# Minibinder design against a Prevotella nitroreductase family protein

Target sequence: MSPTSKNQRSWQFIVVTDAAVLQEMSMAKDAGSAFLADAPMAIVVVGDAEQNSCWIEDGAIAAISMQYQIEDLGLGSCWIQIRGRHQKDGTSSNSVIQRLLHLHQSQDVLCVLAVGHPADVRKPQSEEMLKWEQVKYLK

Starting binder, 91 residues: SSSSSIFVFNFSFKSVAGIFFVPSIIALIVKALLDGGGEDPPDVIERAMAVVEDLLEEVEEEEDDEDEEEREERRRILRSLLPTLERLLRR

The two are predicted to dock like this:
Amino acid sequence: MSPTSKNQRSWQFIVVTDAAVLQEMSMAKDAGSAFLADAPMAIVVVGDAEQNSCWIEDGAIAAISMQYQIEDLGLGSCWIQIRGRHQKDGTSSNSVIQRLLHLHQSQDVLCVLAVGHPADVRKPQSEEMLKWEQVKYLK
Amino acid sequence: SSSSSIFVFNFSFKSVAGIFFVPSIIALIVKALLDGGGEDPPDVIERAMAVVEDLLEEVEEEEDDEDEEEREERRRILRSLLPTLERLLRR
């Protein structure tokens, strides 16, 4: 019988309060991440497809659950999509954050949650309307 | 002055139940870190510890409804959060 231990649900949440690291993360993609430089904190949601074939689904459920809990505690958060995003020169946003946080190549970043008091984590007004591309395949 | 803190929380478990309770504990930790100069940071950390202790008690009471291997893993994960929370309480 072949073991299926590769489908263990393995998650990594990396909480970053270091201002220099937040500034570097703010430059990880071509748009929609710049405000990270001014956020007091971020949570990086990391999965490993070699250990969990459902890492995207599990990570997304965990991240949205975390956002609800954060709001319930009187805080604010903003979802910054990393998976599937790039810098303007085509460099993968995932690879930028992997290098920044010294992740293994099998560890992929789903998203970054910017977290703070509501005034500190202001969503760009148009991004809520333009996030259909990140939901991308509903039409 | 610089705040040079990166906190890594690694979890490995088999059940979908962990998808919900681990994020709620991380959110409490995050609130404690953000409210470090706030009015009630010890209350938030104590609340997070109470949540973990309640979840541990719940895992012990669910013996008939769950796989023992899964329950042991949930127990291990919950216990692993207590040292981190206790350290935050002393900040």

The site combines an exposed strand of the target, Arg9 to Val16, with a neighbouring helix that carries Ile61, Met66, Gln69 and Leu73. The binder's first strand pairs with the target strand through backbone hydrogen bonds. Its first helix covers a largely hydrophobic surface running from target Trp11 and Phe13 to Met41 and Leu75.

All structures and mutational effects here are computed predictions, not measurements. Each mutant is made from, and compared with, the best design so far, called the template. Mutations always refer to binder residues.

## S24R

Ser24, in the binder's first helix, rests against target Gln69. Arginine here is predicted to be advantageous, and the mutant becomes the template. Arg24 keeps the same partner, while binder Ile6 gains a contact with target Val21. The longer side chain may cover the polar glutamine better, though no new hydrogen bond appears.

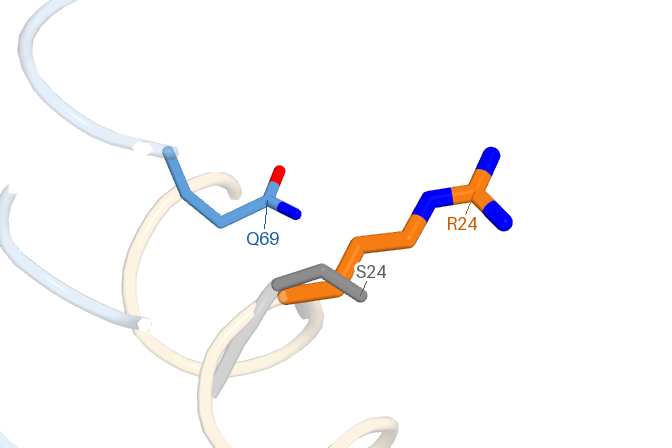
S24R beside target Gln69, with the old side chain gray, the new one orange and target residues blue. In every panel, a dashed line is a polar contact in that particular model; a bond that most other predictions lack is treated as absent in the text.

## V22W

Val22, in the same helix, lies against target Trp11 and Phe13. The tryptophan mutant is expected to be a weaker binder and is dropped. Trp22 touches only Trp11. Binder Lys31 gains a hydrogen bond to the backbone of target Leu73, but Ile6 loses target Val21. The indole is probably too bulky to fit against both rings.

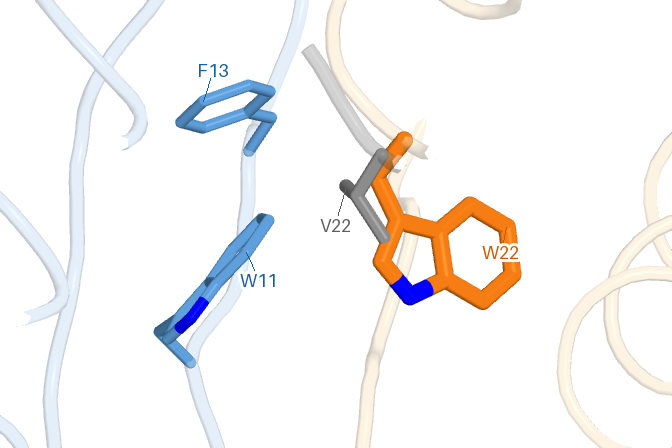
V22W with target Trp11 and Phe13.

## S12W

Ser12, on the binder strand, hydrogen bonds to target Gln8. Tryptophan is predicted to be tolerated, with no clear gain, so the template stays. Trp12 lies against target Gln8 and Ser10, and this packing may offset the lost hydrogen bond.

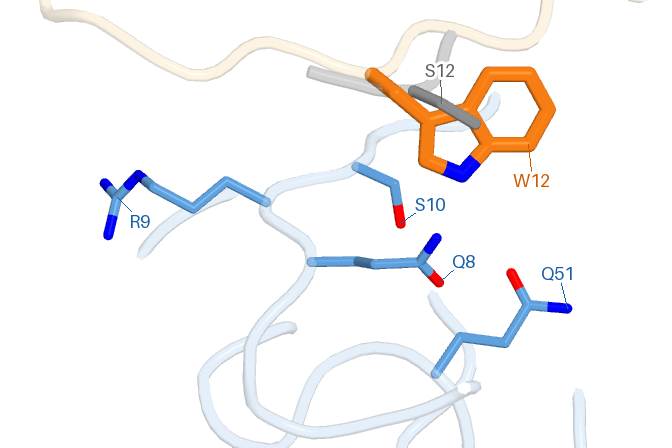
S12W with target Gln8, Arg9, Ser10 and Gln51.

## F7Y, N10L and L34V

On the strand, Phe7 pairs with the backbone of target Val15 and Asn10 hydrogen bonds to target Gln12. Helix residue Leu34 contacts target Pro40, Met41, Leu75 and Gly116.

The mutant comes out behind in the prediction and is set aside. Tyr7 keeps the pairing and adds packing on Val15, but Leu10 cannot hydrogen bond to Gln12, and the shorter Val34 trades Pro40 and Gly116 for His117. Binder Ser12 also loses its bond to target Gln8. Any of these losses could contribute.

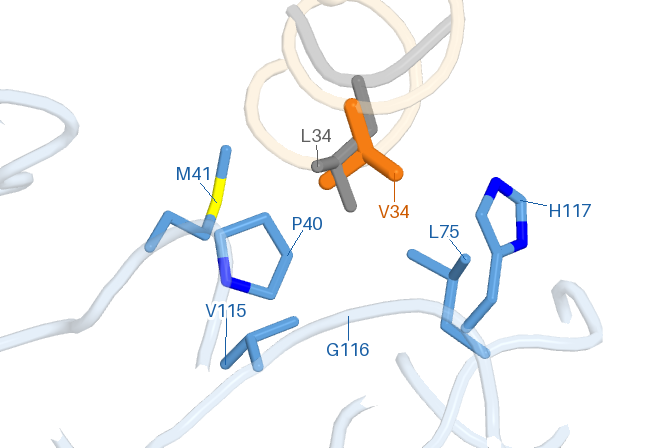
L34V with target Pro40, Met41, Leu75, Gly116 and His117.

## S1Y, R24E and A27E

Ser1, at the binder's N terminus, has no persistent target contact, while Arg24 and Ala27 both touch target Gln69. The combination is predicted to be severely damaging and is discarded. The mutant cannot be placed reliably on the target, so its contacts are unknown. Nearby negative charges facing a partly hydrophobic helix are a plausible cause, but no mutation is tested alone.

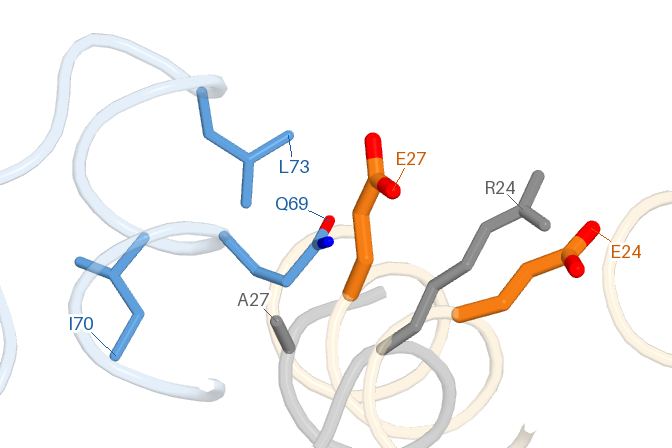
R24E and A27E with target Gln69, Ile70 and Leu73.

## S3N and I19L

Ser3, in the N-terminal loop, makes no lasting target contact. Ile19, early in the first helix, touches target Trp11, Asp58 and Ile61. The prediction puts this mutant level with the template, which is retained. Asn3 remains free and Leu19 keeps the same partners, as suits a swap between similar hydrophobic side chains.

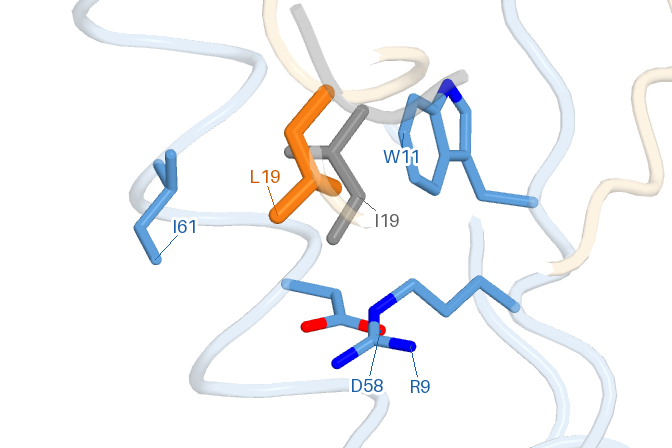
I19L with target Arg9, Trp11, Asp58 and Ile61.

## S5K, F11V and K31F

Ser5, just before the strand, hydrogen bonds with target Thr17 and touches Asp18. Strand residue Phe11 pairs with target Trp11 and lies on Phe13, and helix residue Lys31 meets target Leu73 and Leu75.

A weaker binder is expected, and the mutations are not kept. Lys5 and Phe31 retain the old partners. Val11 preserves the backbone pairing but no longer reaches target Phe13, and binder Phe13 loses its packing on target Arg9. The missing aromatic contact is a likely contributor, though it is not isolated.

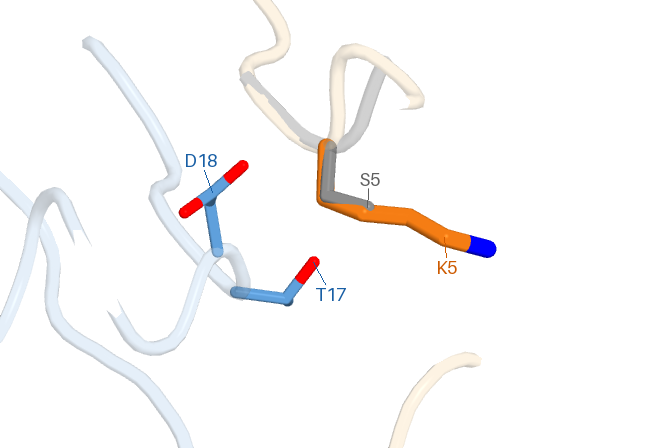
S5K with target Thr17 and Asp18.

## I19V

Ile19 sits against target Trp11, Asp58 and Ile61. Shortening it to valine is predicted to be tolerated without benefit, leaving the template unchanged. Val19 loses Asp58 but keeps Trp11 and Ile61, suggesting that the hydrophobic partners matter more here.

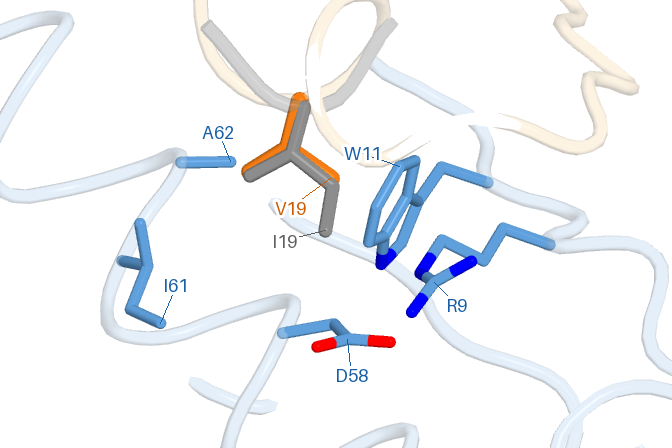
I19V with target Arg9, Trp11, Asp58, Ile61 and Ala62.

## S3N, S5G and F7Y

Ser3 has no regular partner, Ser5 bonds with target Thr17 and touches Asp18, and Phe7 pairs with target Val15. This mutant comes out ahead in the prediction, and all three mutations enter the template.

Asn3 stays free, Gly5 makes backbone hydrogen bonds with both Thr17 and Asp18, and Tyr7 adds packing on Val15. Binder Phe20 loses target Ile61. Longer backbone pairing and better cover of Val15 could both help, but the credit cannot be divided, and F7Y was also part of an earlier mutant that fell behind.

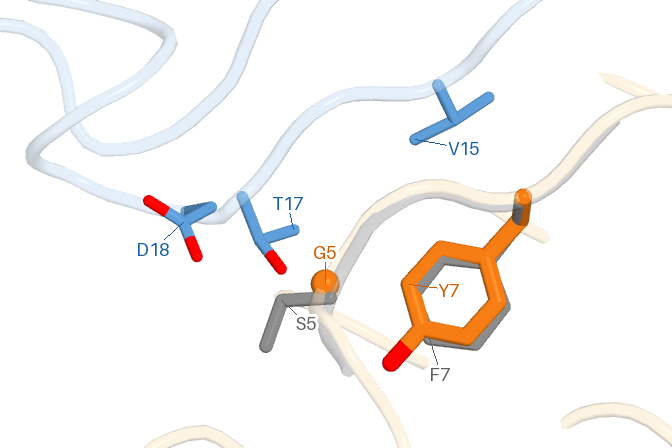
S5G and F7Y with target Val15, Thr17 and Asp18.

## F9I, F13W and A27M

On the binder strand, Phe9 pairs with target Phe13 and covers Val15, while Phe13 pairs with target Arg9 and lies on Arg9 and Trp11. Ala27 touches target Gln69.

The prediction places the mutant far behind, and the template stands. Ile9 loses Val15, Trp13 keeps the old contacts, and Met27 reaches target Ile43, Met66 and Ile70 as well as Gln69. Meanwhile binder Val22 and Pro23 lose target Trp11, and Leu28 loses target Leu73. The methionine may wedge the helix out of position, although either strand mutation could also be responsible.

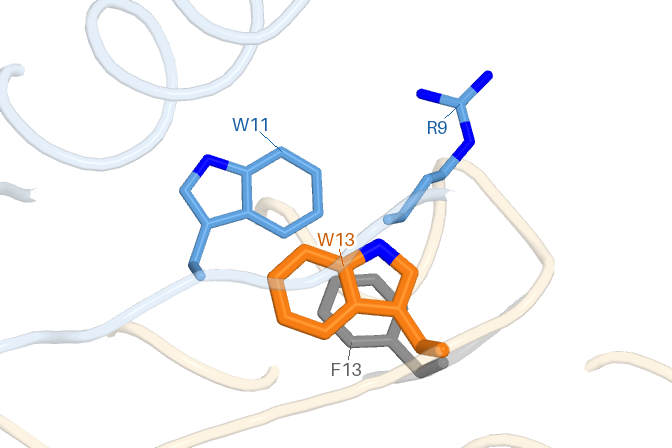
F13W with target Arg9 and Trp11.

## Y7V, P23V and A27P

Tyr7 pairs with and covers target Val15. Pro23 nestles against target Trp11, Ala62, Ser65 and Met66, and Ala27 meets Gln69.

These mutations are predicted to be damaging together and are not adopted. Val7 keeps only the backbone pairing, Val23 loses Trp11, and Pro27 adds Met66 and Ile70. Binder Val22 and Arg24 lose target Trp11 and Gln69, respectively. Proline lacks the amide hydrogen a helix needs and may distort this stretch, compounding the lost packing.

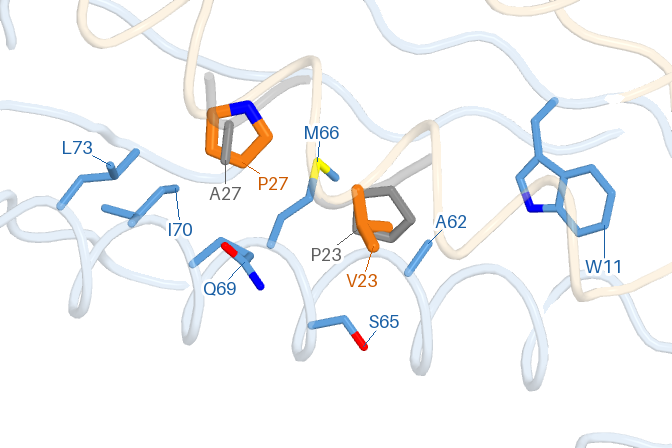
P23V and A27P with target Trp11, Ala62, Ser65, Met66, Gln69 and Ile70.

## I19L, V22M and I26R

All three positions lie in the first helix. Ile19 now touches target Arg9 and Trp11, Val22 touches Trp11 and Phe13, and Ile26 sits among Phe13, Ile43 and Met66.

The mutant is expected to be a much weaker binder and is discarded. No dependable bound arrangement emerges. I19L was tolerated in an earlier template, so suspicion falls on the other two, especially Arg26, which would bury a charge among hydrophobic side chains.

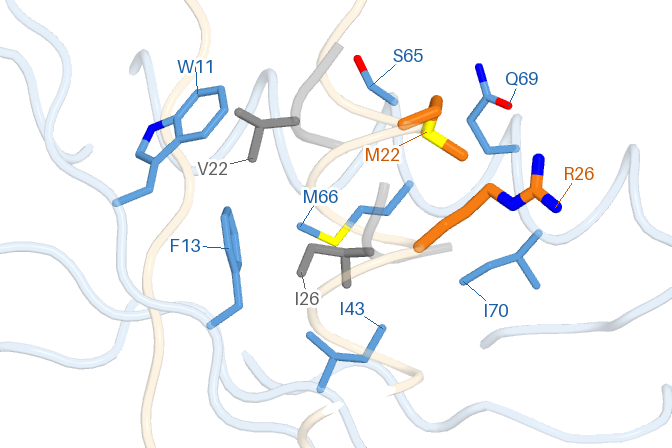
I26R and V22M laid onto the template's pose, with target Trp11, Phe13, Ile43 and Met66.

## L33I and T84D

Leu33, late in the first helix, contacts target Met41. Thr84, in the third helix, has no stable target contact. The pair is predicted to be advantageous and is carried forward. Ile33 still touches Met41 and Asp84 gains no partner, so the contacts explain neither the gain nor which mutation provides it.

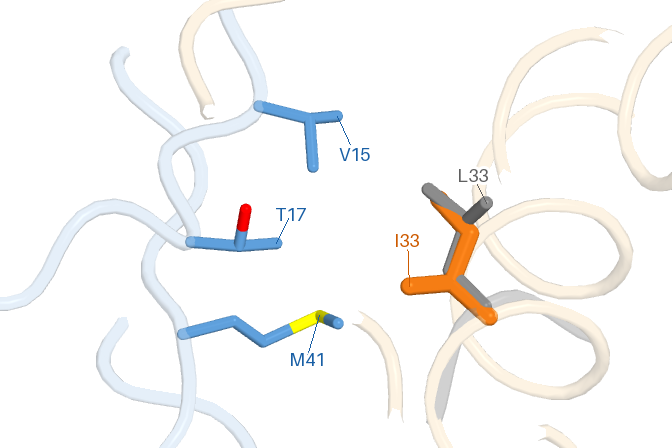
L33I with target Val15, Thr17 and Met41.

## G5N

Gly5 forms backbone hydrogen bonds with target Thr17 and Asp18. Asparagine makes no appreciable difference to the prediction, and glycine stays. Asn5 bonds with Thr17 and packs against both residues, while binder Ile6 gains target Val16 and Ile26 loses target Ile43. Neither glycine nor the bond to Asp18 appears essential.

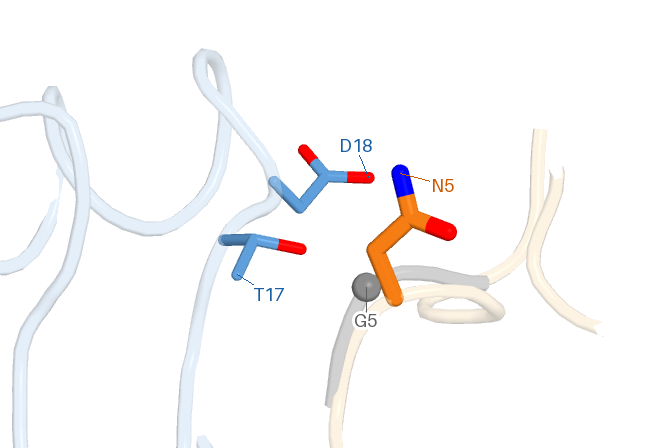
G5N with target Thr17 and Asp18.

## E57A

Glu57, in the binder's second helix, has no sustained contact with the target. The alanine mutant is expected to be a stronger binder and becomes the template. Ala57 makes no contact either, so the effect is presumably indirect. Alanine favors helices, and removing a charge from this acidic region may steady the fold.

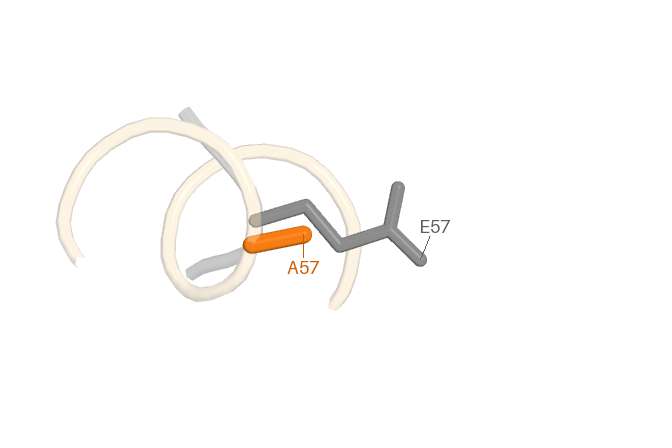
E57A, with no target residue close enough to be drawn.

## V8N, L28F and K31I

Strand residue Val8 lies on target Gln12 and Ile14. In the helix, Leu28 touches target Leu73, and Lys31 touches Leu73 and Leu75.

This mutant falls far behind in the prediction and is not kept. Asn8 hydrogen bonds to Gln12 but loses Ile14, Phe28 adds Gln69, and Ile31 keeps both leucines. Binder Ile6 loses target Val21. A polar residue that is less suited to strands may weaken the packing around position 8, though the helix mutations cannot be excluded.

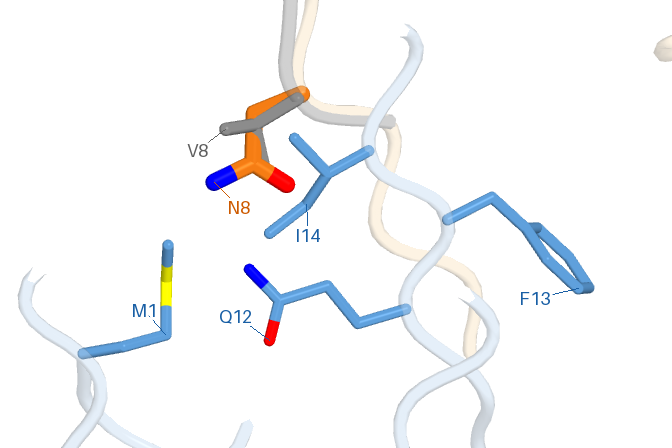
V8N with target Met1, Gln12, Phe13 and Ile14.

## I26W

Ile26 occupies the hydrophobic patch formed by target Phe13, Ile43 and Met66. Tryptophan is predicted to be strongly damaging, so isoleucine remains. Trp26 keeps Phe13 and Met66 but exchanges Ile43 for Val15. New contacts from binder Ile6 to target Leu101 and Ala27 to target Ile70 suggest a shift to accommodate the ring. Hydrophobicity alone seems insufficient without the right size and shape.

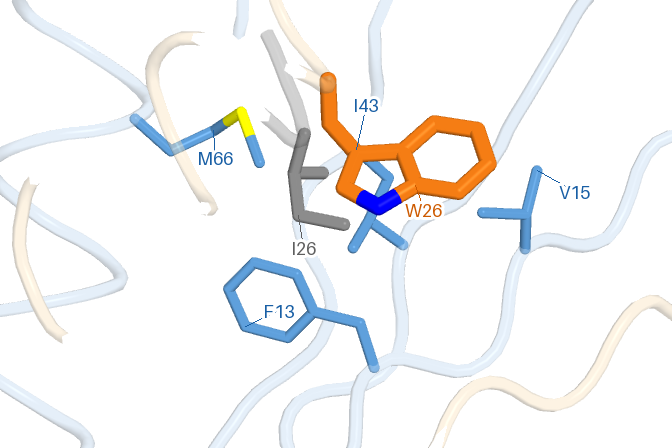
I26W with target Phe13, Val15, Ile43 and Met66.

## L81I

Leu81, in the third helix, makes no consistent target contact. Isoleucine comes out behind in the prediction and is not adopted. Ile81 also has no target partner, so the interface offers no explanation. Its β-branched side chain may suit the helix or the binder's own packing less well.

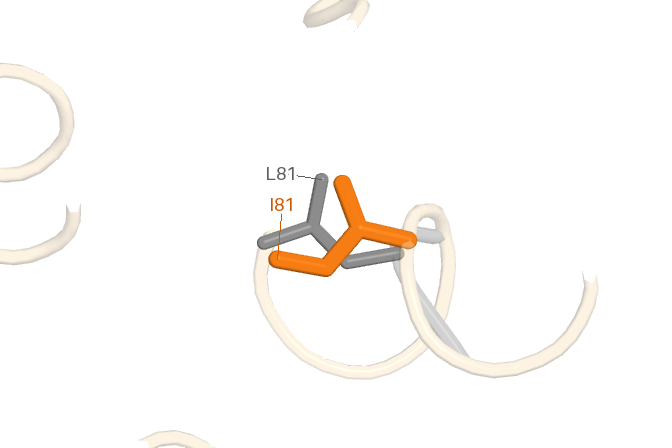
L81I, with no target residue near enough to be drawn.

## Final design

The best design overall is the template established by E57A: SSNSGIYVFNFSFKSVAGIFFVPRIIALIVKAILDGGGEDPPDVIERAMAVVEDLLAEVEEEEDDEDEEEREERRRILRSLLPDLERLLRR

It carries S3N, S5G, F7Y, S24R, L33I, E57A and T84D. It comes out far ahead of the starting binder in the prediction, with a confidently modelled interface.

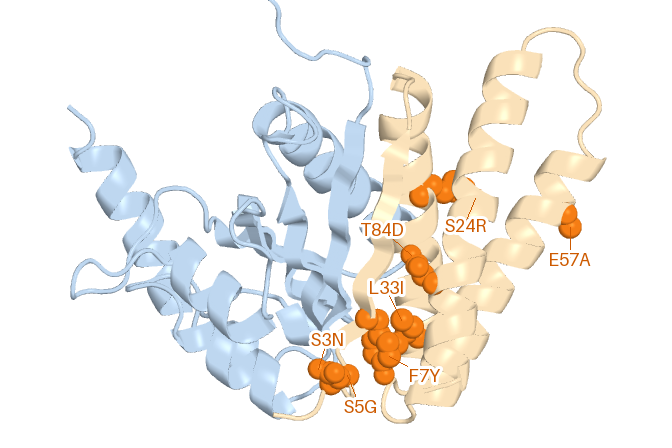
The final complex, with the target pale blue, the binder pale orange and side chains that differ from the start as orange spheres.

## What this target wants from a binder

The predictions favor a strand that pairs with target Arg9, Trp11, Phe13 and Val15 and continues to Thr17. Aromatic residues at binder positions 7, 9, 11 and 13 cover these strand residues, while Val8 meets target Ile14 and Asn10 bonds to target Gln12. Mutants that shrink those aromatics or swap the chemistry at 8 or 10 fall behind, although each carries other mutations too. Positions 5 and 12 are more permissive.

On the helix, the predictions favor compact hydrophobic side chains: Val22 against target Trp11 and Phe13, and Ile26 among target Phe13, Ile43 and Met66. Tryptophan is best avoided at both, and probably charge at 26. Position 19 accepts isoleucine, leucine or valine, and arginine is preferred to serine at 24, beside target Gln69. Val30, Ile33 and Leu34 complete the cover around target Met41. Pro23, the small Ala27 and Lys31 are worth keeping, as is avoiding glutamates at 24 and 27, though that evidence comes only from combined mutations.

Away from the interface, the predictions favor alanine at 57 and leucine at 81, so the helices that support the binding face also deserve attention.